Engineer: The target is a DUF982 domain-containing protein from Rhizobiaceae, possibly just one domain of it, and the binder is a nanobody.

Target: MNNPWSKPVVVLIGEPPVETTVETTQAAAWAMIEDWPVEDGPLIDRALIVCAEVDGGKRKPEDARAAFVAAAEEAGVLVSA

Starting nanobody: QVQLVESGGGLVQAGDSLTLSCAASGRLFNIKAMGWFRQHPGKEREFVASINWKGGSTYYADSVKGRFTISRDDVKNMVYLQMNSLKPEDTAVYYCAALEIRIGLGELNLSVYWGQGTQVTVSS

Structure prediction before any mutation:
């Protein structure tokens, strides 16, 4: 039913930047689409693909968390993971 | 619905070049990006290259930078992967992928479409 990650991820995103706590695959996808400082990149595209696969039941939510952390590191917005 | 068909794989020697093709058909309006992934035996798929569908920006994995080039033909809805200076480590099944993003009625929908894959084998 509700499938939050075992540990939240905090990112600094938006305009102006605000610390945002992300706990689910869906929240991660919204963050990357609406509030990310870059629109494109290898790790964003990969993370969105993993998010889609998690939503389809083909991957574990923790895979999306790992891909999101990698995308946040690439974009320079990771606060804590 | 989007359908992807890869072609162009084969057996080559180290140092050779190959071009992979991906034909896309169906409703492509909401495609954000297309790209190539590869899967080595017994491992998860890994990112190889992507191209943004609207702006044309390209991105590559570090292991292929300078050797592989992704490009597209908007008229034919084709995506290509030019693979130069191939190494035995490039041996894998290569998959074309398309990422679709739909936003409507306050809902976010993500879809990923995959081709069936094409084998690339690089002998030493």
């Amino acid at each position: 039913m509700n499938n939050p990650w075992s540990k939240p991820v905090v990112v600094l995103i938006g305009e102006p930047p605000v610390e945002t706590t992300v706990e689910t695959t869906q929240a991660a996808a919204w963050a990357m689409i609406e509030d990310w400082p870059v629109e494109d990149g290898p790790l964003i595209d990969r993370a969105l693909i993993v998010c889609a696969e998690v939503d389809g039941g083909k991957r574990k939510p923790e895979d999306a968390r790992a891909a999101f952390v990698a995308a946040a590191e690439e974009a320079g917005v990771l606060v804590s993971a | 619905q989007v359908q992807l068909v890869e072609s162009g794989g084969g057996l080559v020697q180290a140092g050779d070049s190959l071009t992979l093709s991906c034909a896309a058909s169906g409703r492509l309006f909401n495609i954000k990006a297309m790209g190539w992934f590869r899967q080595h035996p017994g491992k998860e798929r890994e990112f190889v290259a992507s191209i943004n569908w609207k702006g044309g920006s390209t991105y590559y994995a570090d292991s292929v930078k300078g050797r592989f080039t992704i490009s597209r033909d908007d008229v034919k809805n084709m995506v290509y992967l030019q693979m130069n200076s191939l190494k035995p480590e490039d041996t894998a099944v290569y998959y074309c992928a398309a990422l679709e993003i739909r936003i409507g009625l306050g809902e976010l929908n993500l879809s990923v479409y995959w081709g069936q894959g094409t084998q690339v084998t690089v002998s030493s």

What is the site like?

Analyst: It is mostly helical, with a hydrophobic patch including the target's W30, I33, L48, I49 and A52, beside its acidic D40 and D45. Numbering runs sequentially along each chain, without an antibody scheme. All structures and outcomes here are a model's predictions, plausible but unmeasured.

Engineer: The starting design is our incumbent, the best so far. Is K32->H in CDR1 good or bad for binding?

Analyst: Bad, by prediction. The binder's K32 forms salt bridges with the target's D40 and D45 and rests against L48. The mutant has no reliable placement, probably because histidine is shorter and mostly uncharged.

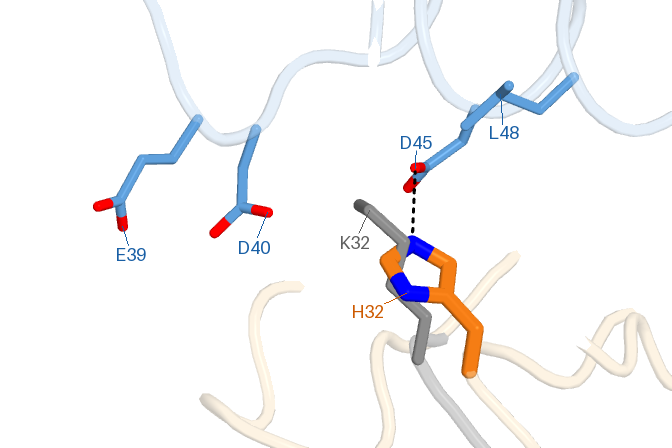
K32->H near the target's E39, D40, D45 and L48, with the old side chain gray, the new one orange and target residues blue. The close-ups each come from a single predicted structure, whose polar contacts are dashed; the discussion ignores those that don't recur across predictions.

Engineer: What is the expected outcome of L110->N in CDR3?

Analyst: Binding is predicted to diminish. The leucine lies against the target's C51 and A52, and with asparagine the model cannot settle on a complex. A polar amide presumably suits this greasy surface poorly.

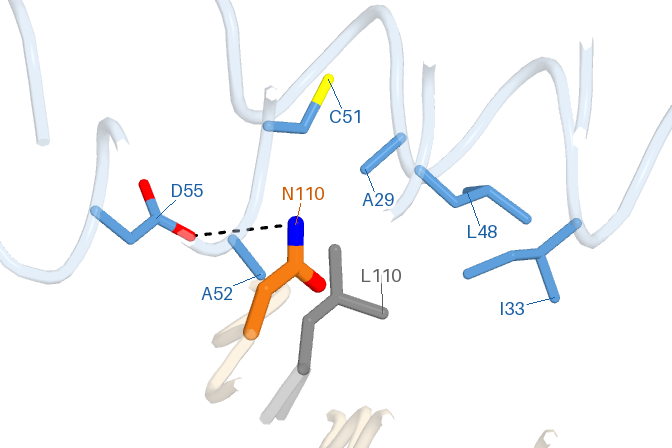
L110->N near the target's L48, C51 and A52.

Engineer: Where does L110->V stand against the incumbent?

Analyst: Far ahead in predicted binding, so it takes over. Valine keeps the target's A52 and trades C51 for L48, while the binder's L99 gains contact with the target's D45. A compact, branched side chain may let the loop sit better.

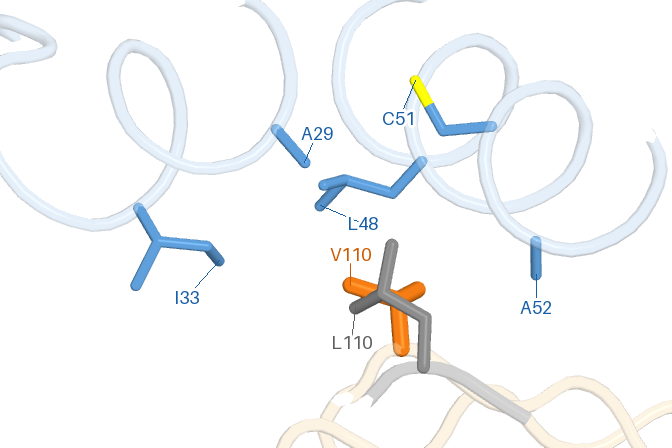
L110->V near the target's L48, C51 and A52.

Engineer: Are L105->F and V110->L, both in CDR3, good or bad together?

Analyst: Very bad, the model predicts. Neither residue at 105 touches the target steadily. Leucine at 110 returns from the target's L48 to C51, and the binder's L99 loses D45, though its V112 gains A52. Undoing the valine swap probably explains much of this; the part played by F105 is unclear.

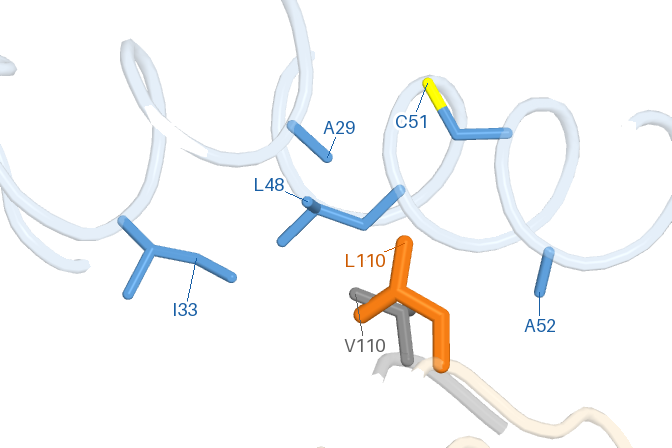
V110->L near the target's L48, C51 and A52.

Engineer: What should we expect from L99->K in CDR3?

Analyst: The model predicts much weaker binding. The binder's L99 touches the target's D45 and L48, and the lysine mutant has no dependable pose. Despite the nearby acid, burying a charge beside L48 is likely costly.

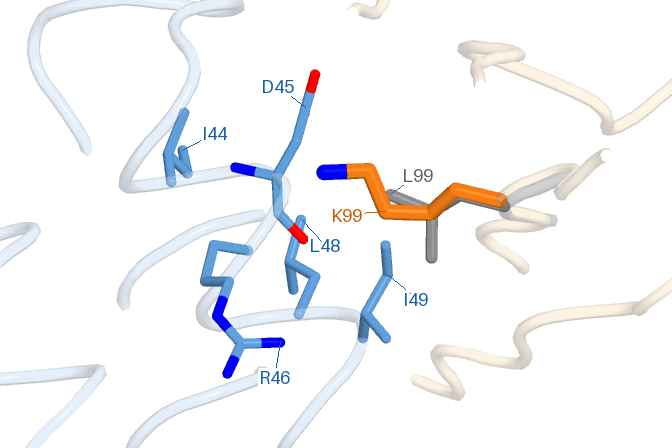
L99->K, overlaid on the incumbent's pose, near the target's D45, L48 and I49.

Engineer: How does Y59->R in CDR2 with L108->N in CDR3 compare?

Analyst: Far behind in predicted binding. The tyrosine hydrogen-bonds to the target's D40 and covers G41 and P42; the leucine nestles against its A29, W30 and I33. The mutant cannot be placed reliably. Both swaps remove nonpolar surface, so either could be responsible.

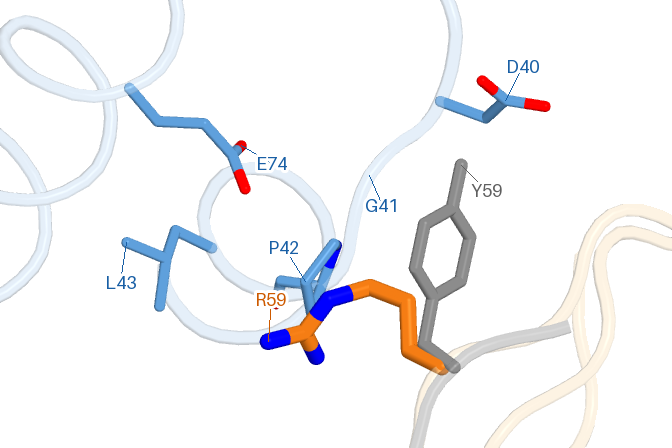
Y59->R, overlaid on the incumbent's pose, near the target's D40, G41 and P42.

Engineer: Good or bad: S111->V in CDR3?

Analyst: Predicted to be bad. Serine and valine alike only graze the target's A52, so the contacts don't explain the loss.

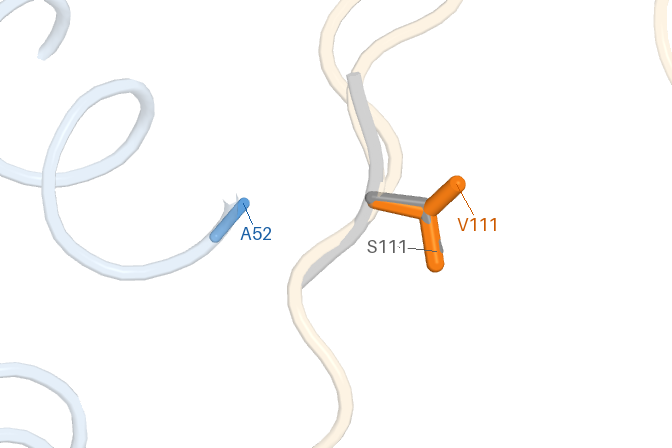
S111->V near the target's A52.

Engineer: What is expected of S57->K in CDR2 with I101->P in CDR3?

Analyst: Binding is expected to diminish greatly. The serine just brushes the target's D40, and the isoleucine leans on its I33. No convincing complex emerges for the mutant. Proline may distort CDR3, but the lysine's effect cannot be separated out.

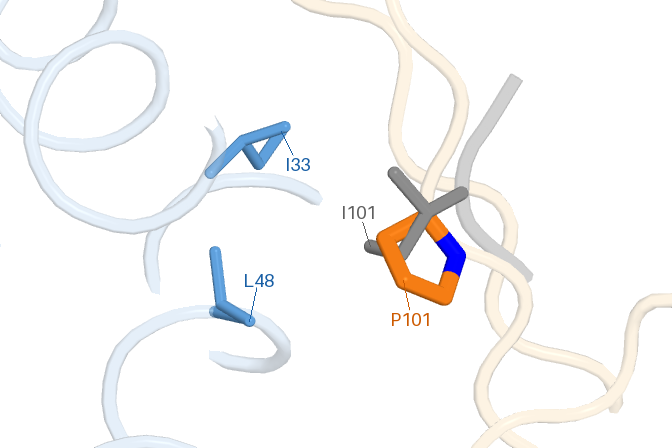
I101->P near the target's I33 and L48.

Engineer: Where does A33->F in CDR1 stand?

Analyst: Ahead in predicted binding, and it becomes the incumbent. Alanine hardly reaches the target's D45, whereas phenylalanine presses against D45 and I49, apparently filling spare room. The binder's E44 gains a salt bridge to the target's R59, its S50 a hydrogen bond to D45, and its V112 contact with A52. In exchange, the binder's K32 and L99 let go of D45, and its V110 of L48.

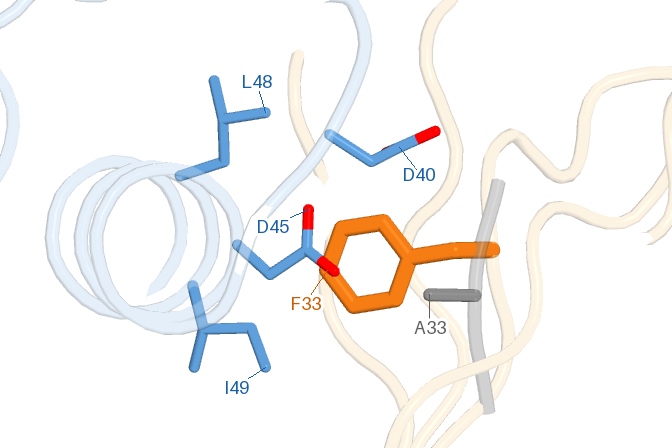
A33->F near the target's D40, D45, L48 and I49.

Engineer: Is L99->F with I101->V, both in CDR3, good or bad?

Analyst: Good, by prediction, and both are carried forward. Position 99 still meets the target's L48 and I49, and 101 its I33. The binder's F33 gains the target's L48, and its framework F37 gains R46. A larger residue paired with a smaller one may fit more snugly, but neither earns the credit alone.

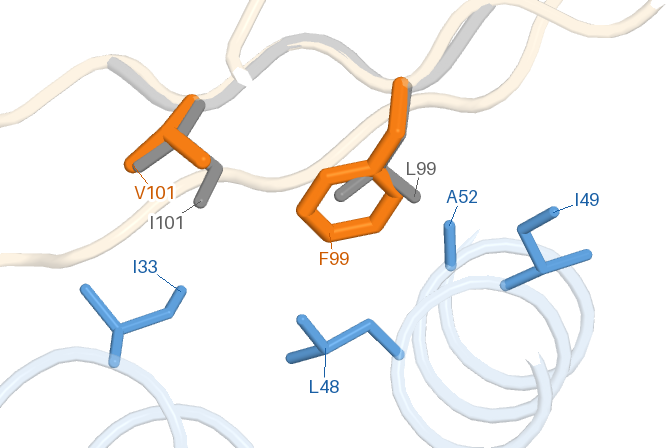
L99->F and I101->V near the target's I33, L48 and I49.

Engineer: What is the likely outcome of F99->M?

Analyst: The prediction is much weaker binding. The ring lies over the target's L48 and I49, and methionine leaves the pose uncertain. Leucine is workable here in earlier designs, so shape or limited flexibility seems to matter as well as hydrophobicity.

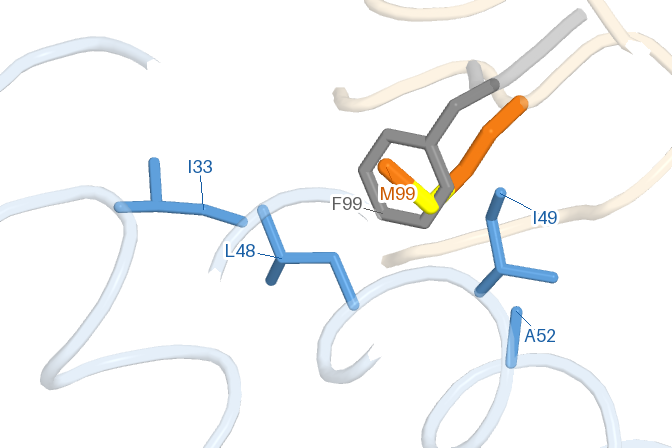
F99->M near the target's L48 and I49.

Engineer: Where does Y59->D fall?

Analyst: Far behind, as modelled. The binder's tyrosine rests on the target's D40 and G41, and the mutant finds no trustworthy pose. Aspartate removes the ring and probably repels D40 too.

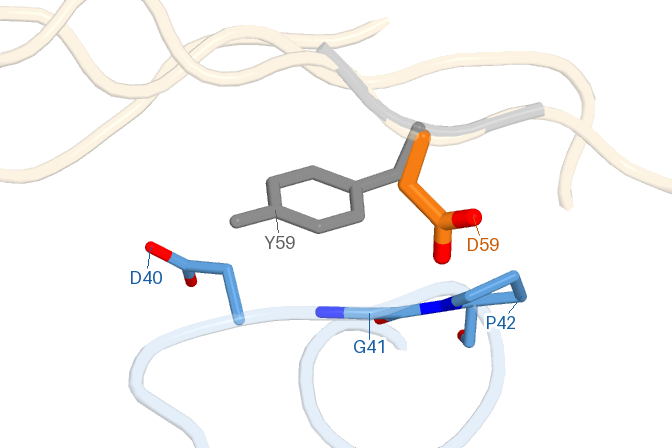
Y59->D, overlaid on the incumbent's pose, near the target's D40, G41 and P42.

Engineer: Good or bad for binding: F33->Y?

Analyst: Predicted to be very bad. The binder's F33 now sits among the target's D40, D45, L48 and I49. Adding just a hydroxyl leaves the complex unresolved, which suggests a tight space that cannot accommodate it.

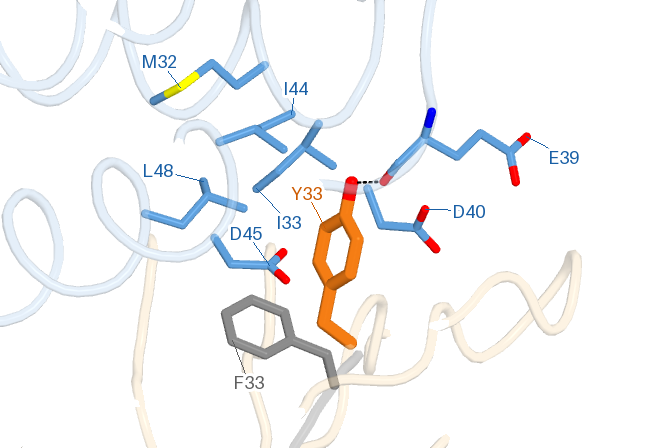
F33->Y near the target's D40, D45 and L48.

Engineer: What do we expect from V110->I?

Analyst: Predicted binding is about the same, so valine stays. Isoleucine keeps the target's A52 and adds C51, and the binder's I103 reaches the target's W30, without net benefit. Valine and isoleucine both branch next to the backbone, unlike leucine, which may be what this position prefers.

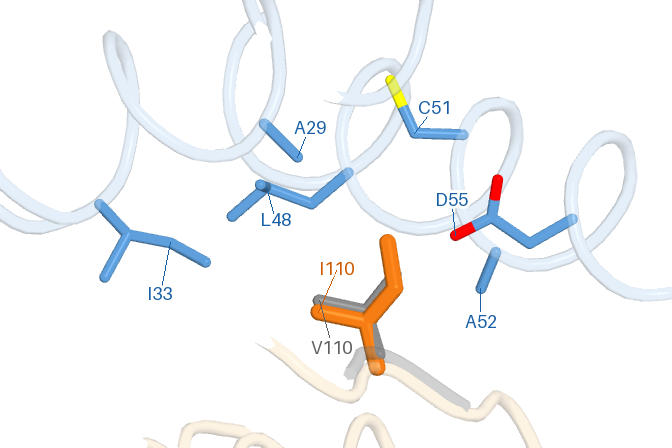
V110->I near the target's L48, C51 and A52.

Engineer: How does Y59->M compare with the incumbent?

Analyst: Far behind in predicted binding. The tyrosine's contact with the target's D40 and G41 gives way to an uncertain pose. Methionine is uncharged, so repulsion cannot explain every loss here; the flat ring or its hydroxyl probably matters.

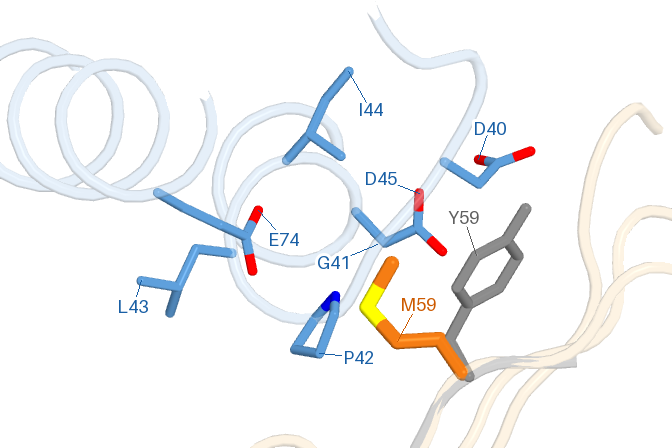
Y59->M, overlaid on the incumbent's pose, near the target's D40, G41 and P42.

Engineer: Is S50->D in CDR2 good or bad?

Analyst: Very bad, the model predicts. Serine hydrogen-bonds to the target's D45, whereas aspartate puts a like charge against it, and repulsion probably shifts the interface. The binder's K32 loses its salt bridge to D40, and its F37 and F47 lose the target's R46 and P42. New contacts from K32 to the target's I33 and from Y59 to D40 don't compensate.

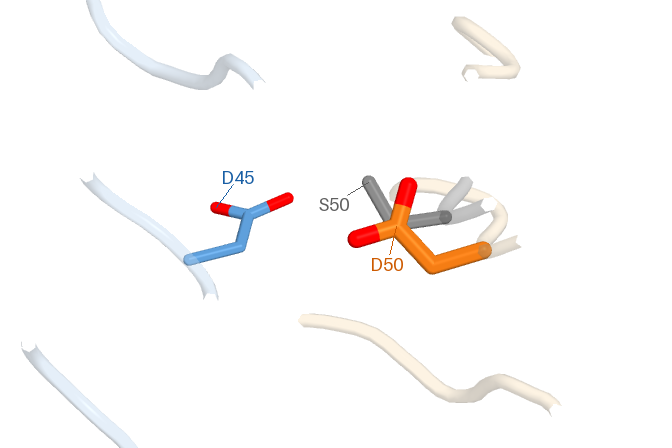
S50->D near the target's D45.

Engineer: What is the expected outcome of F33->W with V110->G?

Analyst: Predicted binding drops sharply, with no credible pose. Tryptophan may overfill the space among the target's D40, D45, L48 and I49, while glycine removes the side chain touching its A52. Either could be the cause.

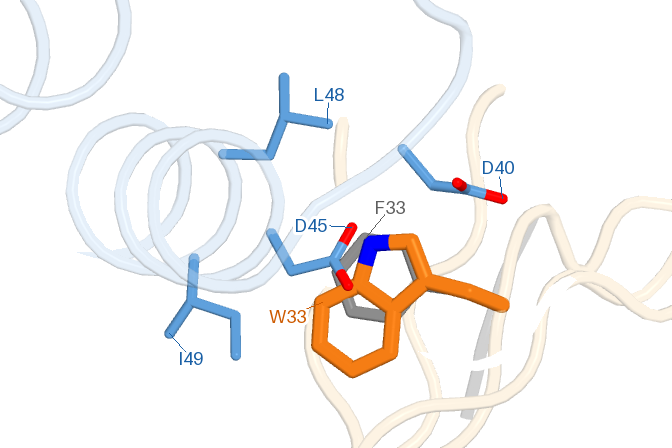
F33->W near the target's D40, D45, L48 and I49.

Engineer: Where does F33->L stand?

Analyst: Far behind, by prediction, and the model cannot place it with any certainty. Leucine presumably cannot match the flat ring's span from the target's D40 and D45 to L48 and I49.

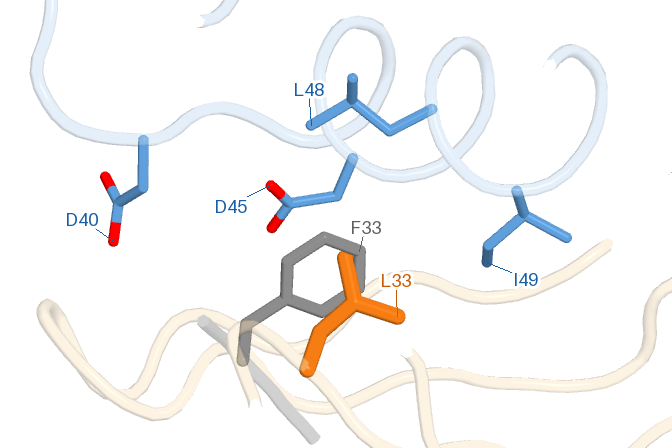
F33->L near the target's D40, D45, L48 and I49.

Engineer: Good or bad: A97->P in CDR3?

Analyst: Bad, as computed. Proline makes fuller contact with the target's I49, which alanine only skims, but the binder's V112 loses the target's E53. Proline may strain the base of the loop.

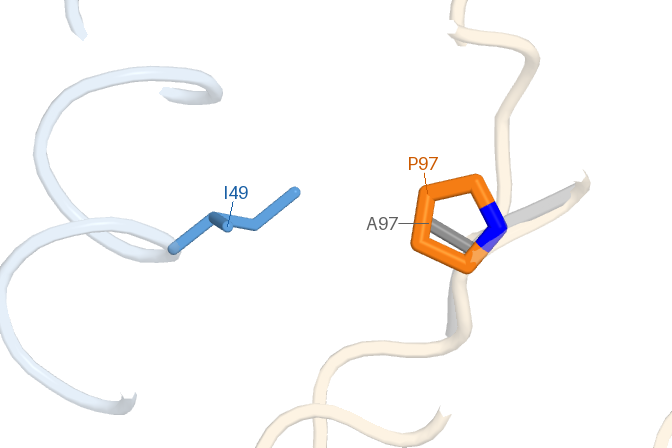
A97->P near the target's I49.

Engineer: Which design is best overall?

Analyst: The one carrying A33->F, L99->F, I101->V and L110->V. It is predicted to bind far better than the start, and its interface is modelled with confidence.

Its sequence: QVQLVESGGGLVQAGDSLTLSCAASGRLFNIKFMGWFRQHPGKEREFVASINWKGGSTYYADSVKGRFTISRDDVKNMVYLQMNSLKPEDTAVYYCAAFEVRIGLGELNVSVYWGQGTQVTVSS

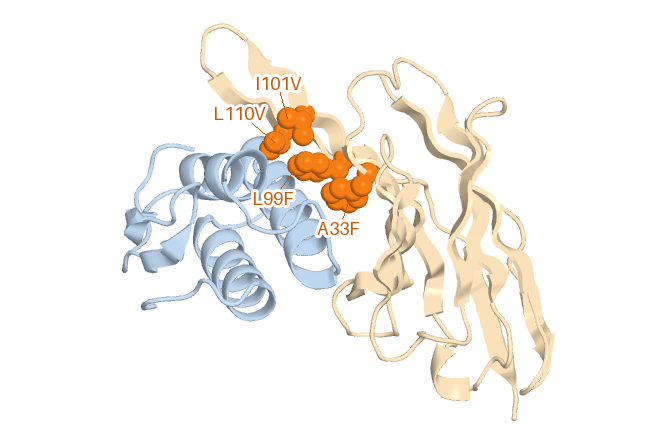
The whole final complex, with the target pale blue, the binder pale orange and side chains that differ from the start as orange spheres.

Engineer: So what does this target want from a binder?

Analyst: The predictions favor a closely fitted hydrophobic center, with phenylalanine at binder positions 33 and 99 over the target's L48 and I49. Around it, they favor valine or isoleucine at 110 against the target's A52, and retain nonpolar V101 and L108 by its I33. At the acidic edge, they favor the binder's K32 pairing with D40, S50 hydrogen-bonding to D45, and Y59 lying over D40 and G41.

The binder's N52, V112 and framework residues F37, E44, F47 and W114 also make contact, including the salt bridge from E44 to the target's R59, though no swap probes them.

The predictions disfavor acids facing the target's D40 or D45, polar or charged side chains on the hydrophobic patch, proline at binder position 97 and valine at 111. Even similar replacements for the binder's F33 and F99 fare poorly, so fit appears to matter as much as chemical class.